# Designing a nanobody against Skp

The target is the outer membrane chaperone Skp from unclassified Pelagibacteraceae.

Target sequence: MKKNFLLLVILNFFLINNSFANNIVFIDLNYIINNSITGKNVINKLEDINNKNLNLLKKEQLLLNKERDDIEKTKNILSQEDLNKKILILNQKLQEFNNKQDLMSGEFKNLRQLEMKNLLDKINPIIEKYMLDNNIDLMLKKENIYISKKDFDVSKKLIELINKNISN

Starting nanobody, numbered sequentially rather than by an antibody scheme: QVQLVESGGGLVQAGGSLRLSCAASGFRLDDYLIAWYRQAPGKEREWVAAIGVIGSFRKYADSVKGRFTISRDNAKNTVYLQMNSLKPEDTAVYYCYVWPESDYWGQGTQVTVSA

In silico complex, binder last:
């Protein structure tokens, strides 16, 4: 009787001690991208491309504005035929400019999406290995969390691992 | 050698059709915006059409809209300009070009549309 009660208590102790705590962490993915070397390199590449595109469009707009101003200054001097030719050419250039602006903007958006996908494809294996090595069951995005202890934020640790394990 | 080579030009009657090709060698067109330009004798080179990297974004000059279709075949490293309902005012040398800016123009292909 006492021996069987001790065995039941010991058995219940093992059952209670075998309960698992789920290891849950969270990340701020935007913070990781903006503060990792690889993420910064992607952001800088996209900013450089966007700045080059904007500078080219600004330069062309200034040239088109100058052509318009030149037509205005000379409209009373030119023959009607010469004036009509200049207006036609300017209208063709304006059409090209508008279509170039639209196409370059759309293509930059596509490039940004592609570069972000390629970045995540490099980062996700590192995150998965970190989860395996640390027995992490669930990783949440910070924007989906109302409140948490700061120790559950593994963003800075992942930045270190990304910087160590991705060549730049 | 980096080159763009246009082909498919020729003499055609008004209302006819031609298909121009722009083939790249020494580099891949896959990652570039490609445009067609044309230049008639004594006139400035003018933009005709452009196509985006994935081929779903296409833009046309008003003078050719509805008559010309730009397309790309990345497997063949080639961009096409299908020209339908051709008019004498479409007579020009046609060039392909890498947008937004490049040092590389093709040699051009002559299109002549007779009345």
């Amino acid at each position: 009787m006492k021996k069987n009660f001790l065995l039941l208590v010991i058995l219940n102790f093992f059952l209670i001690n075998n309960s698992f705590a789920n290891n849950i962490v969270f990340i701020d993915l935007n913070y990781i991208i903006n503060n990792s070397i690889t993420g910064k390199n992607v952001i800088n590449k996209l900013e450089d491309i966007n700045n080059k595109n904007l500078n080219l469009l600004k330069k062309e707009q200034l040239l088109l504005n100058k052509e318009r101003d030149d037509i205005e200054k000379t409209k009373n001097i030119l023959s009607q035929e010469d004036l009509n030719k200049k207006i036609l050419i300017l209208n063709q250039k304006l059409q090209e400019f508008n279509n170039k602006q639209d196409l370059m903007s759309g293509e930059f958006k596509n490039l940004r999406q592609l570069e972000m996908k390629n970045l995540l494809d490099k980062i996700n294996p590192i995150i998965e290995k970190y989860m395996l090595d640390n027995n992490i069951d669930l990783m949440l995005k910070k924007e989906n969390i109302y409140i948490s202890k700061k120790d559950f934020d593994v963003s800075k640790k992942l930045i270190e691992l990304i910087n160590k394990n991705i060549s730049n | 050698q980096v080159q763009l080579v246009e082909s498919g030009g020729g003499l055609v009657q008004a209302g006819g059709s031609l298909r121009l090709s722009c083939a790249a060698s020494g580099f891949r067109l896959d990652d570039y915006l490609i445009a067609w330009y044309r230049q008639a004798p004594g006139k400035e080179r003018e933009w005709v059409a452009a196509i985006g990297v994935i081929g779903s974004f296409r833009k046309y000059a008003d003078s050719v809209k509805g008559r010309f279709t730009i397309s790309r075949d990345n497997a063949k490293n080639t961009v096409y300009l299908q020209m339908n309902s051709l008019k004498p005012e479409d007579t020009a040398v046609y060039y392909c070009y890498v947008w937004p800016e490049s040092d590389y123009w093709g040699q051009g292909t002559q299109v002549t549309v007779s009345a």

All structures and binding outcomes here come from computation, and none has been measured.

## CDR2 and its neighbouring loops

Q: What does G52S/V53D/R58T, all in the binder's CDR2, do to the starting design?

A: The variant ranks worse. Neither design has a reliably predicted position on Skp, so contacts cannot explain the difference. The start remains the template, meaning the best design so far, on which each variant is built.

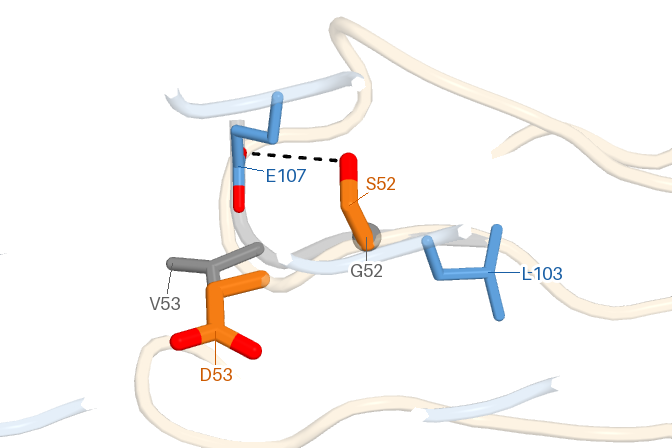
Binder substitutions G52S/V53D near target L103 and E107, with old side chains in gray, new ones in orange and target residues in blue. Here and below, any dashes link polar atoms that lie close in one sampled model; the description keeps to bonds found in a majority of the models.

Q: How does the binder fare with I54T/F57R/W99Y, which makes CDR2 and CDR3 more polar?

A: It is expected to be a weaker binder. Its placement stays uncertain, and no single substitution can be blamed.

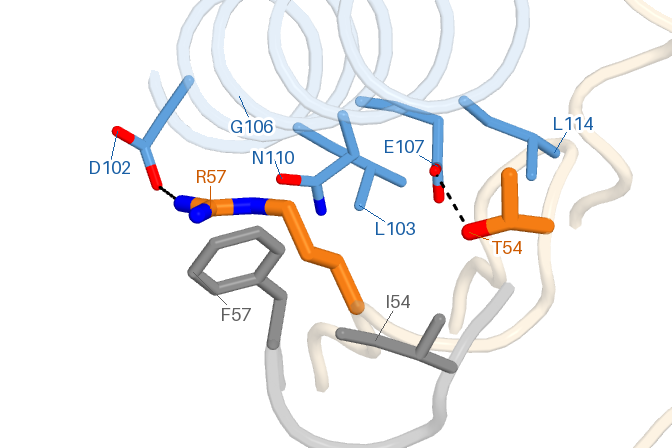
Binder substitutions I54T/F57R with target L103, G106, E107 and N110.

Q: What about L33D/A50R/E101F, which touches every binder CDR?

A: This also ranks worse. Two nonpolar side chains become charged and an acid becomes aromatic, but there is no dependable interface in which to interpret them.

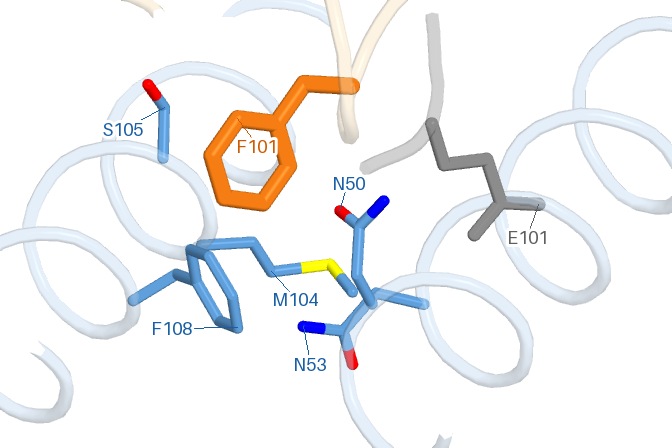
Binder substitution E101F with target N53, M104 and F108.

Q: What happens with V53I alone in the binder's CDR2?

A: Weaker binding is predicted. Isoleucine adds one carbon to an already hydrophobic side chain, and the docking remains unresolved.

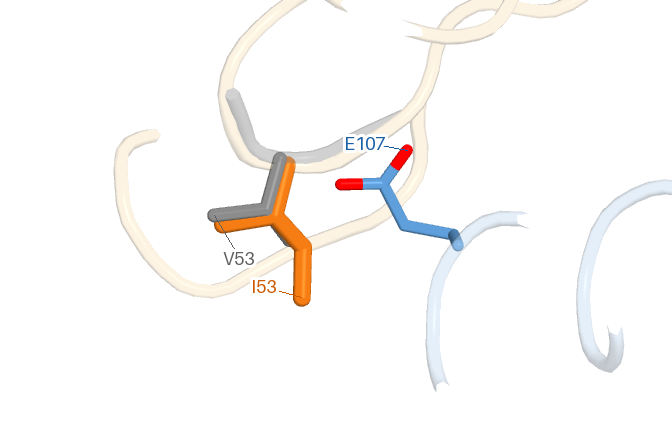
Binder substitution V53I beside target E107.

Q: How does the binder respond to G52A/F57N/P100I?

A: It ranks below the template. Replacing glycine in CDR2 and proline in CDR3 could alter loop flexibility, but no trustworthy structure supports that explanation.

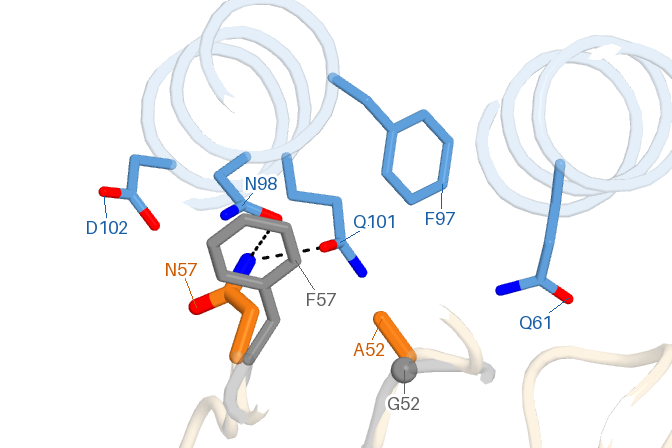
Binder substitutions G52A/F57N with target Q61, F97, N98 and Q101.

## The CDR2 flanks and CDR3

Q: What follows from I51E/I54S/W99L in the binder?

A: The expected result is a weaker binder. CDR2 gives up two hydrophobic side chains and CDR3 an aromatic one, with no settled contacts to compare.

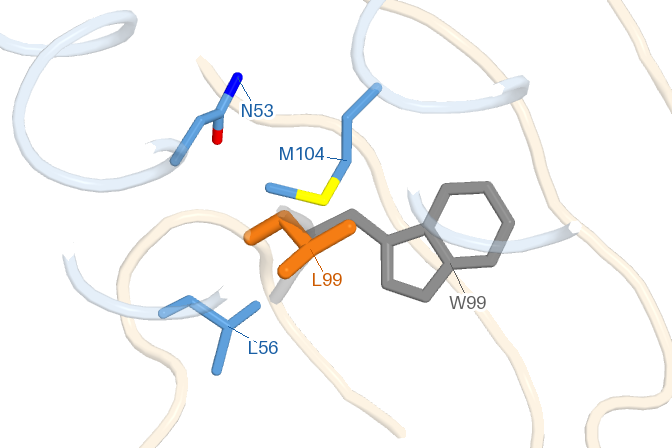
Binder substitution W99L with target N53, L56 and M104.

Q: Does K59S, at the end of the binder's CDR2, make a difference?

A: Yes, it ranks worse. The long, positive lysine is preferred to serine here, although the uncertain docking does not show why.

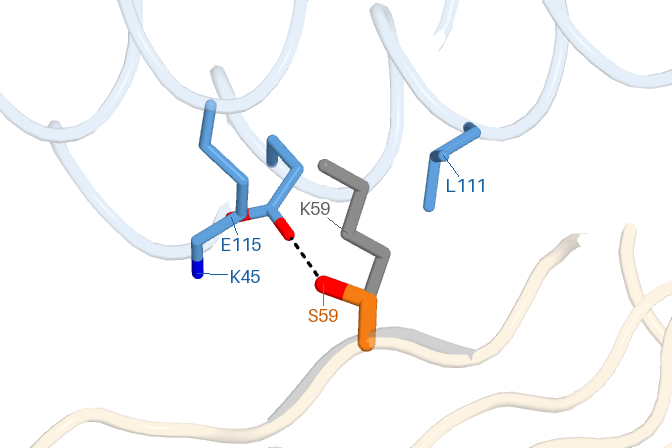
Binder substitution K59S with target K45, L111 and E115.

Q: Where does the binder land with A50R/W99S/P100L?

A: It ranks behind the template. With added bulk in CDR2 and an altered CDR3, it still finds no convincing site on Skp.

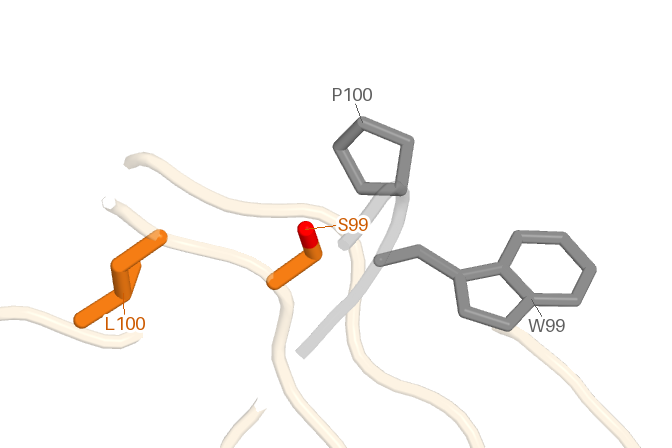
Binder substitutions W99S/P100L, with no target residue near enough to draw.

## Around the middle of CDR2

Q: What is the effect of G52R/V53I/I54V, at consecutive binder positions?

A: Binding is expected to weaken. The loop gains a positive charge at position 52, but the complex remains too uncertain to interpret.

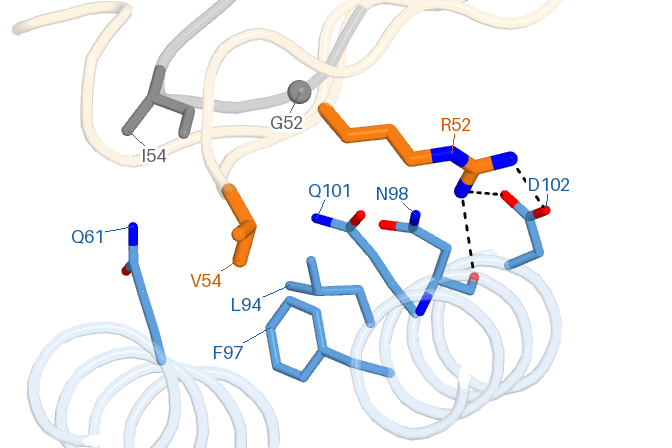
Binder substitutions G52R/I54V with target Q61, F97, N98 and D102.

Q: And L33D/I54D/W99G, which trades hydrophobic binder residues for two acids and a glycine?

A: The variant ranks worse, again without reliable contacts to explain it. The starting design is still the template.

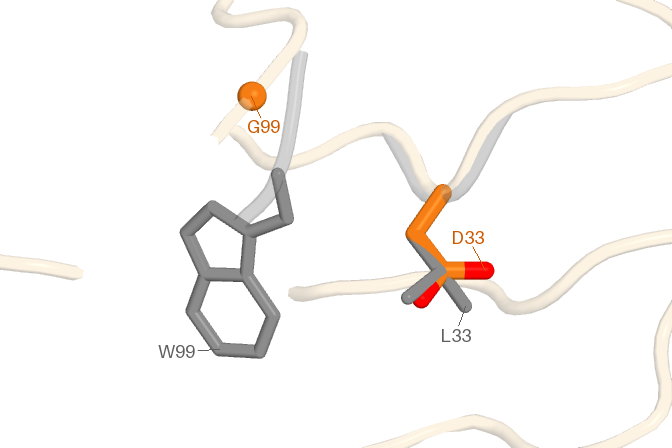
Binder substitutions L33D/W99G, with no target residue within drawing distance.

Q: What happens with V53R alone in the binder's CDR2?

A: It ranks far better. The valine design had no clear placement, whereas this one docks convincingly. Binder R53 lies against target E107, forming a salt bridge and a backbone hydrogen bond with it.

Since isoleucine did not help here, the likely advantage is a long, positive side chain that can pair with the glutamate. V53R is carried forward in the new template.

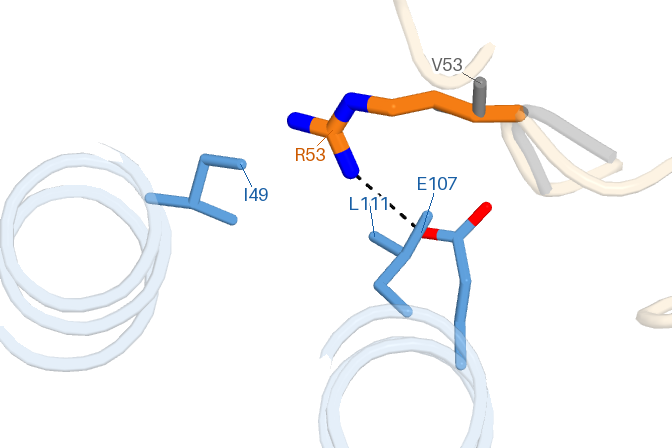
Binder substitution V53R with target I49, E107 and L111.

Q: How does the binder fare with A50I/I51P/I54D in the same loop?

A: A far weaker binder is expected. In the template, binder A50 and I51 only graze target L103, while binder I54 rests on target N110 and L111 and makes a backbone hydrogen bond to E107. The variant no longer has a dependable placement. Proline may distort the strand leading into the loop, but its effect is not isolated.

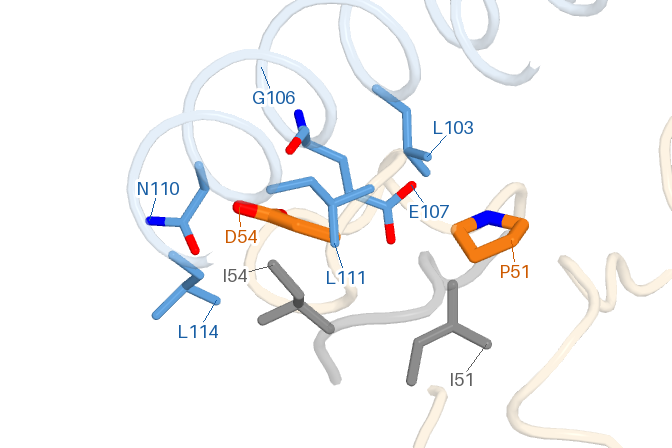
Binder substitutions I51P/I54D with target L103, E107, N110 and L111.

Q: What does the single binder substitution R53E do?

A: It ranks far worse. Binder R53 supplied packing, a salt bridge and a backbone hydrogen bond at target E107, and with glutamate the docking becomes uncertain. Repulsion between the two acids is a plausible cause, consistent with a preference for positive charge here. The template keeps R53.

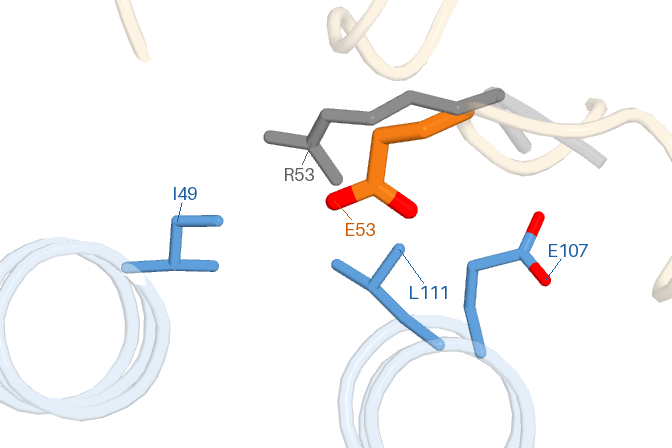
Binder substitution R53E with target I49, E107 and L111.

Q: What comes of I54D/F57L/E101D, spanning the binder's CDR2 and CDR3?

A: This is expected to be a stronger binder. Binder F57 covered target G106, E107 and N110, while L57 covers L103, G106 and E107. Binder D101 brushes target L56, where E101 had no lasting partner. Binder D54 loses the isoleucine's hydrogen bond and packing, and puts a negative charge near target E107, which looks unfavourable.

Elsewhere, binder W99 gains packing on target N99 and L103, binder L33 moves from target L103 to E107, and binder R53 loses its packing on E107. These mixed changes do not clearly explain the gain. All three substitutions join the template.

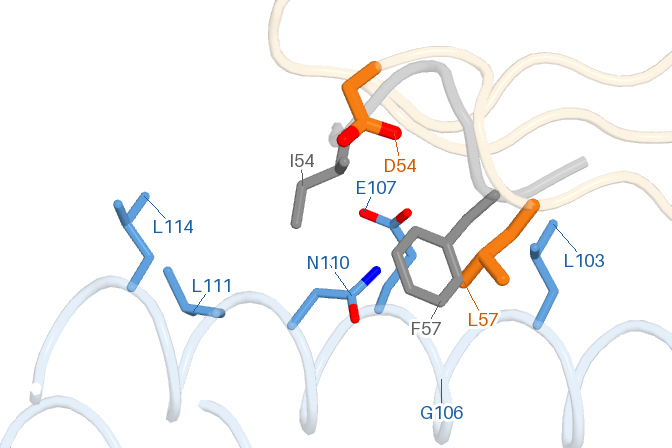
Binder substitutions I54D/F57L with target L103, G106, E107 and N110.

## CDR3 and the surrounding face

Q: How does the binder respond to L33I/W99R/S102D in CDR1 and CDR3?

A: It ranks far worse. Binder W99 lay against target N99, K100 and L103, whereas R99 makes a salt bridge with target E60. Binder position 33 leaves target E107 for K100, L103 and M104, and binder position 102 has no steady contact either way.

The whole nanobody shifts. Among other changes, its R53 gains a hydrogen bond to target N53, while its Y37 and E46 lose packing on target E96 and Q92, respectively. The contacts do not single out a cause, and the template is unchanged.

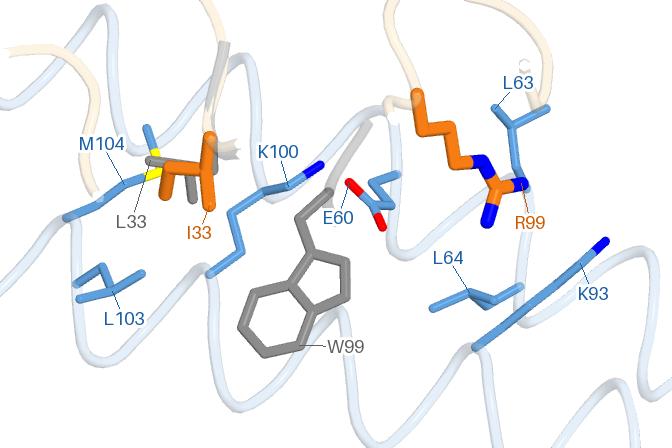
Binder substitutions L33I/W99R with target E60, K100, L103 and M104.

Q: What about A50I/G52S/W99R in the binder's CDR2 and CDR3?

A: Stronger binding is predicted. Binder A50 hardly reached target L103, but the larger I50 fits against E96, K100 and L103, plausibly using the carbon stretches of the charged side chains as well as the leucine. Binder S52 rests on target E107, which glycine only skimmed. Binder R99 again exchanges the tryptophan's packing for a salt bridge to target E60.

As the nanobody shifts, its L33 moves from target E107 onto K100, L103 and M104. Its L57 leaves target L103, and its D62 loses a backbone hydrogen bond to target Q95. Each of these substitutions has also appeared in a variant that ranks worse, so the credit belongs to the combination in this setting. It becomes the template.

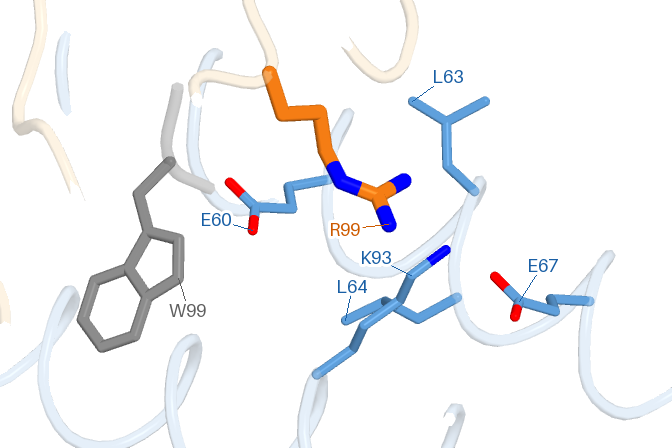
Binder substitution W99R with target E60, L63, L64 and K93.

Q: What does R28T/R58T/S102D do by making the binder more negative?

A: The ranking stays about the same. Binder positions 28 and 102 have no lasting target contact before or after, and position 58 only grazes target L103 with either side chain. They probably lie too far out to matter much, and the template is retained.

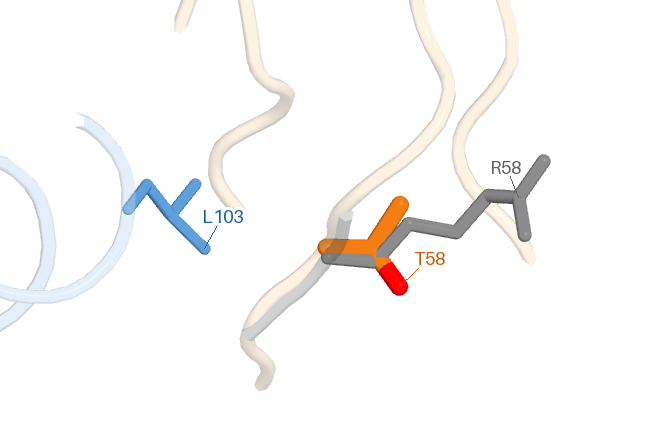
Binder substitution R58T beside target L103.

Q: How does the binder fare with L57S/R99E/D103L?

A: It is expected to be a far weaker binder. In the template, binder L57 lies against target G106 and E107, binder R99 pairs with target E60, and binder D103 forms a salt bridge with target K93. The variant cannot be placed reliably. Shrinking the leucine, reversing one charge and removing another could each contribute, but their effects are not separated.

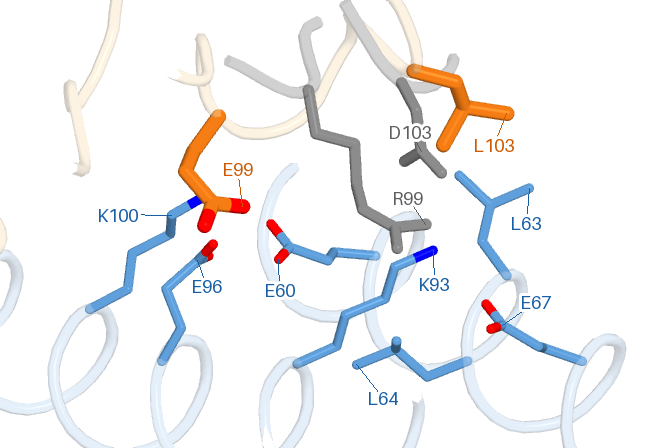
Binder substitutions R99E/D103L with target E60, K93, E96 and K100.

## The interface as a whole

The best design carries A50I/G52S/V53R/I54D/F57L/W99R/E101D. It ranks far better than the start and has a confidently predicted interface.

Final sequence: QVQLVESGGGLVQAGGSLRLSCAASGFRLDDYLIAWYRQAPGKEREWVAIISRDGSLRKYADSVKGRFTISRDNAKNTVYLQMNSLKPEDTAVYYCYVRPDSDYWGQGTQVTVSA

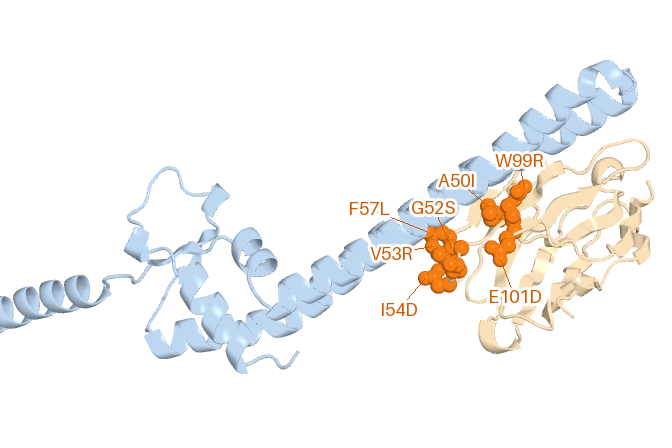
The final complex, with the target in pale blue, the binder in pale orange and side chains that differ from the start as orange spheres.

The predictions favor a binder that matches the charges along Skp's helices. The clearest preference is for arginine at binder position 53, which pairs with target E107 and hydrogen-bonds to target N53. In CDR3, binder R99, D101 and D103 form salt bridges with target E60, K59 and K93, respectively, although none is tested alone.

The modelled interface also favors nonpolar packing around target K100 and L103, supplied by binder L33 and I50. Nearby, the binder's small S52 and aliphatic L57 lie against target E107, and its long K59 rests on target N99 and L103. The binder's aromatic Y37, W47 and Y97 cover the target stretch from Q92 to N99, though they are never varied.

Above all, the predictions argue against an acid at binder position 53. They also disfavor serine at binder position 59 in the starting design, and combinations that put proline at 51 or disrupt the CDR3 charge pairs. Binder D54 is tolerated beside target E107, but nothing shows that it helps.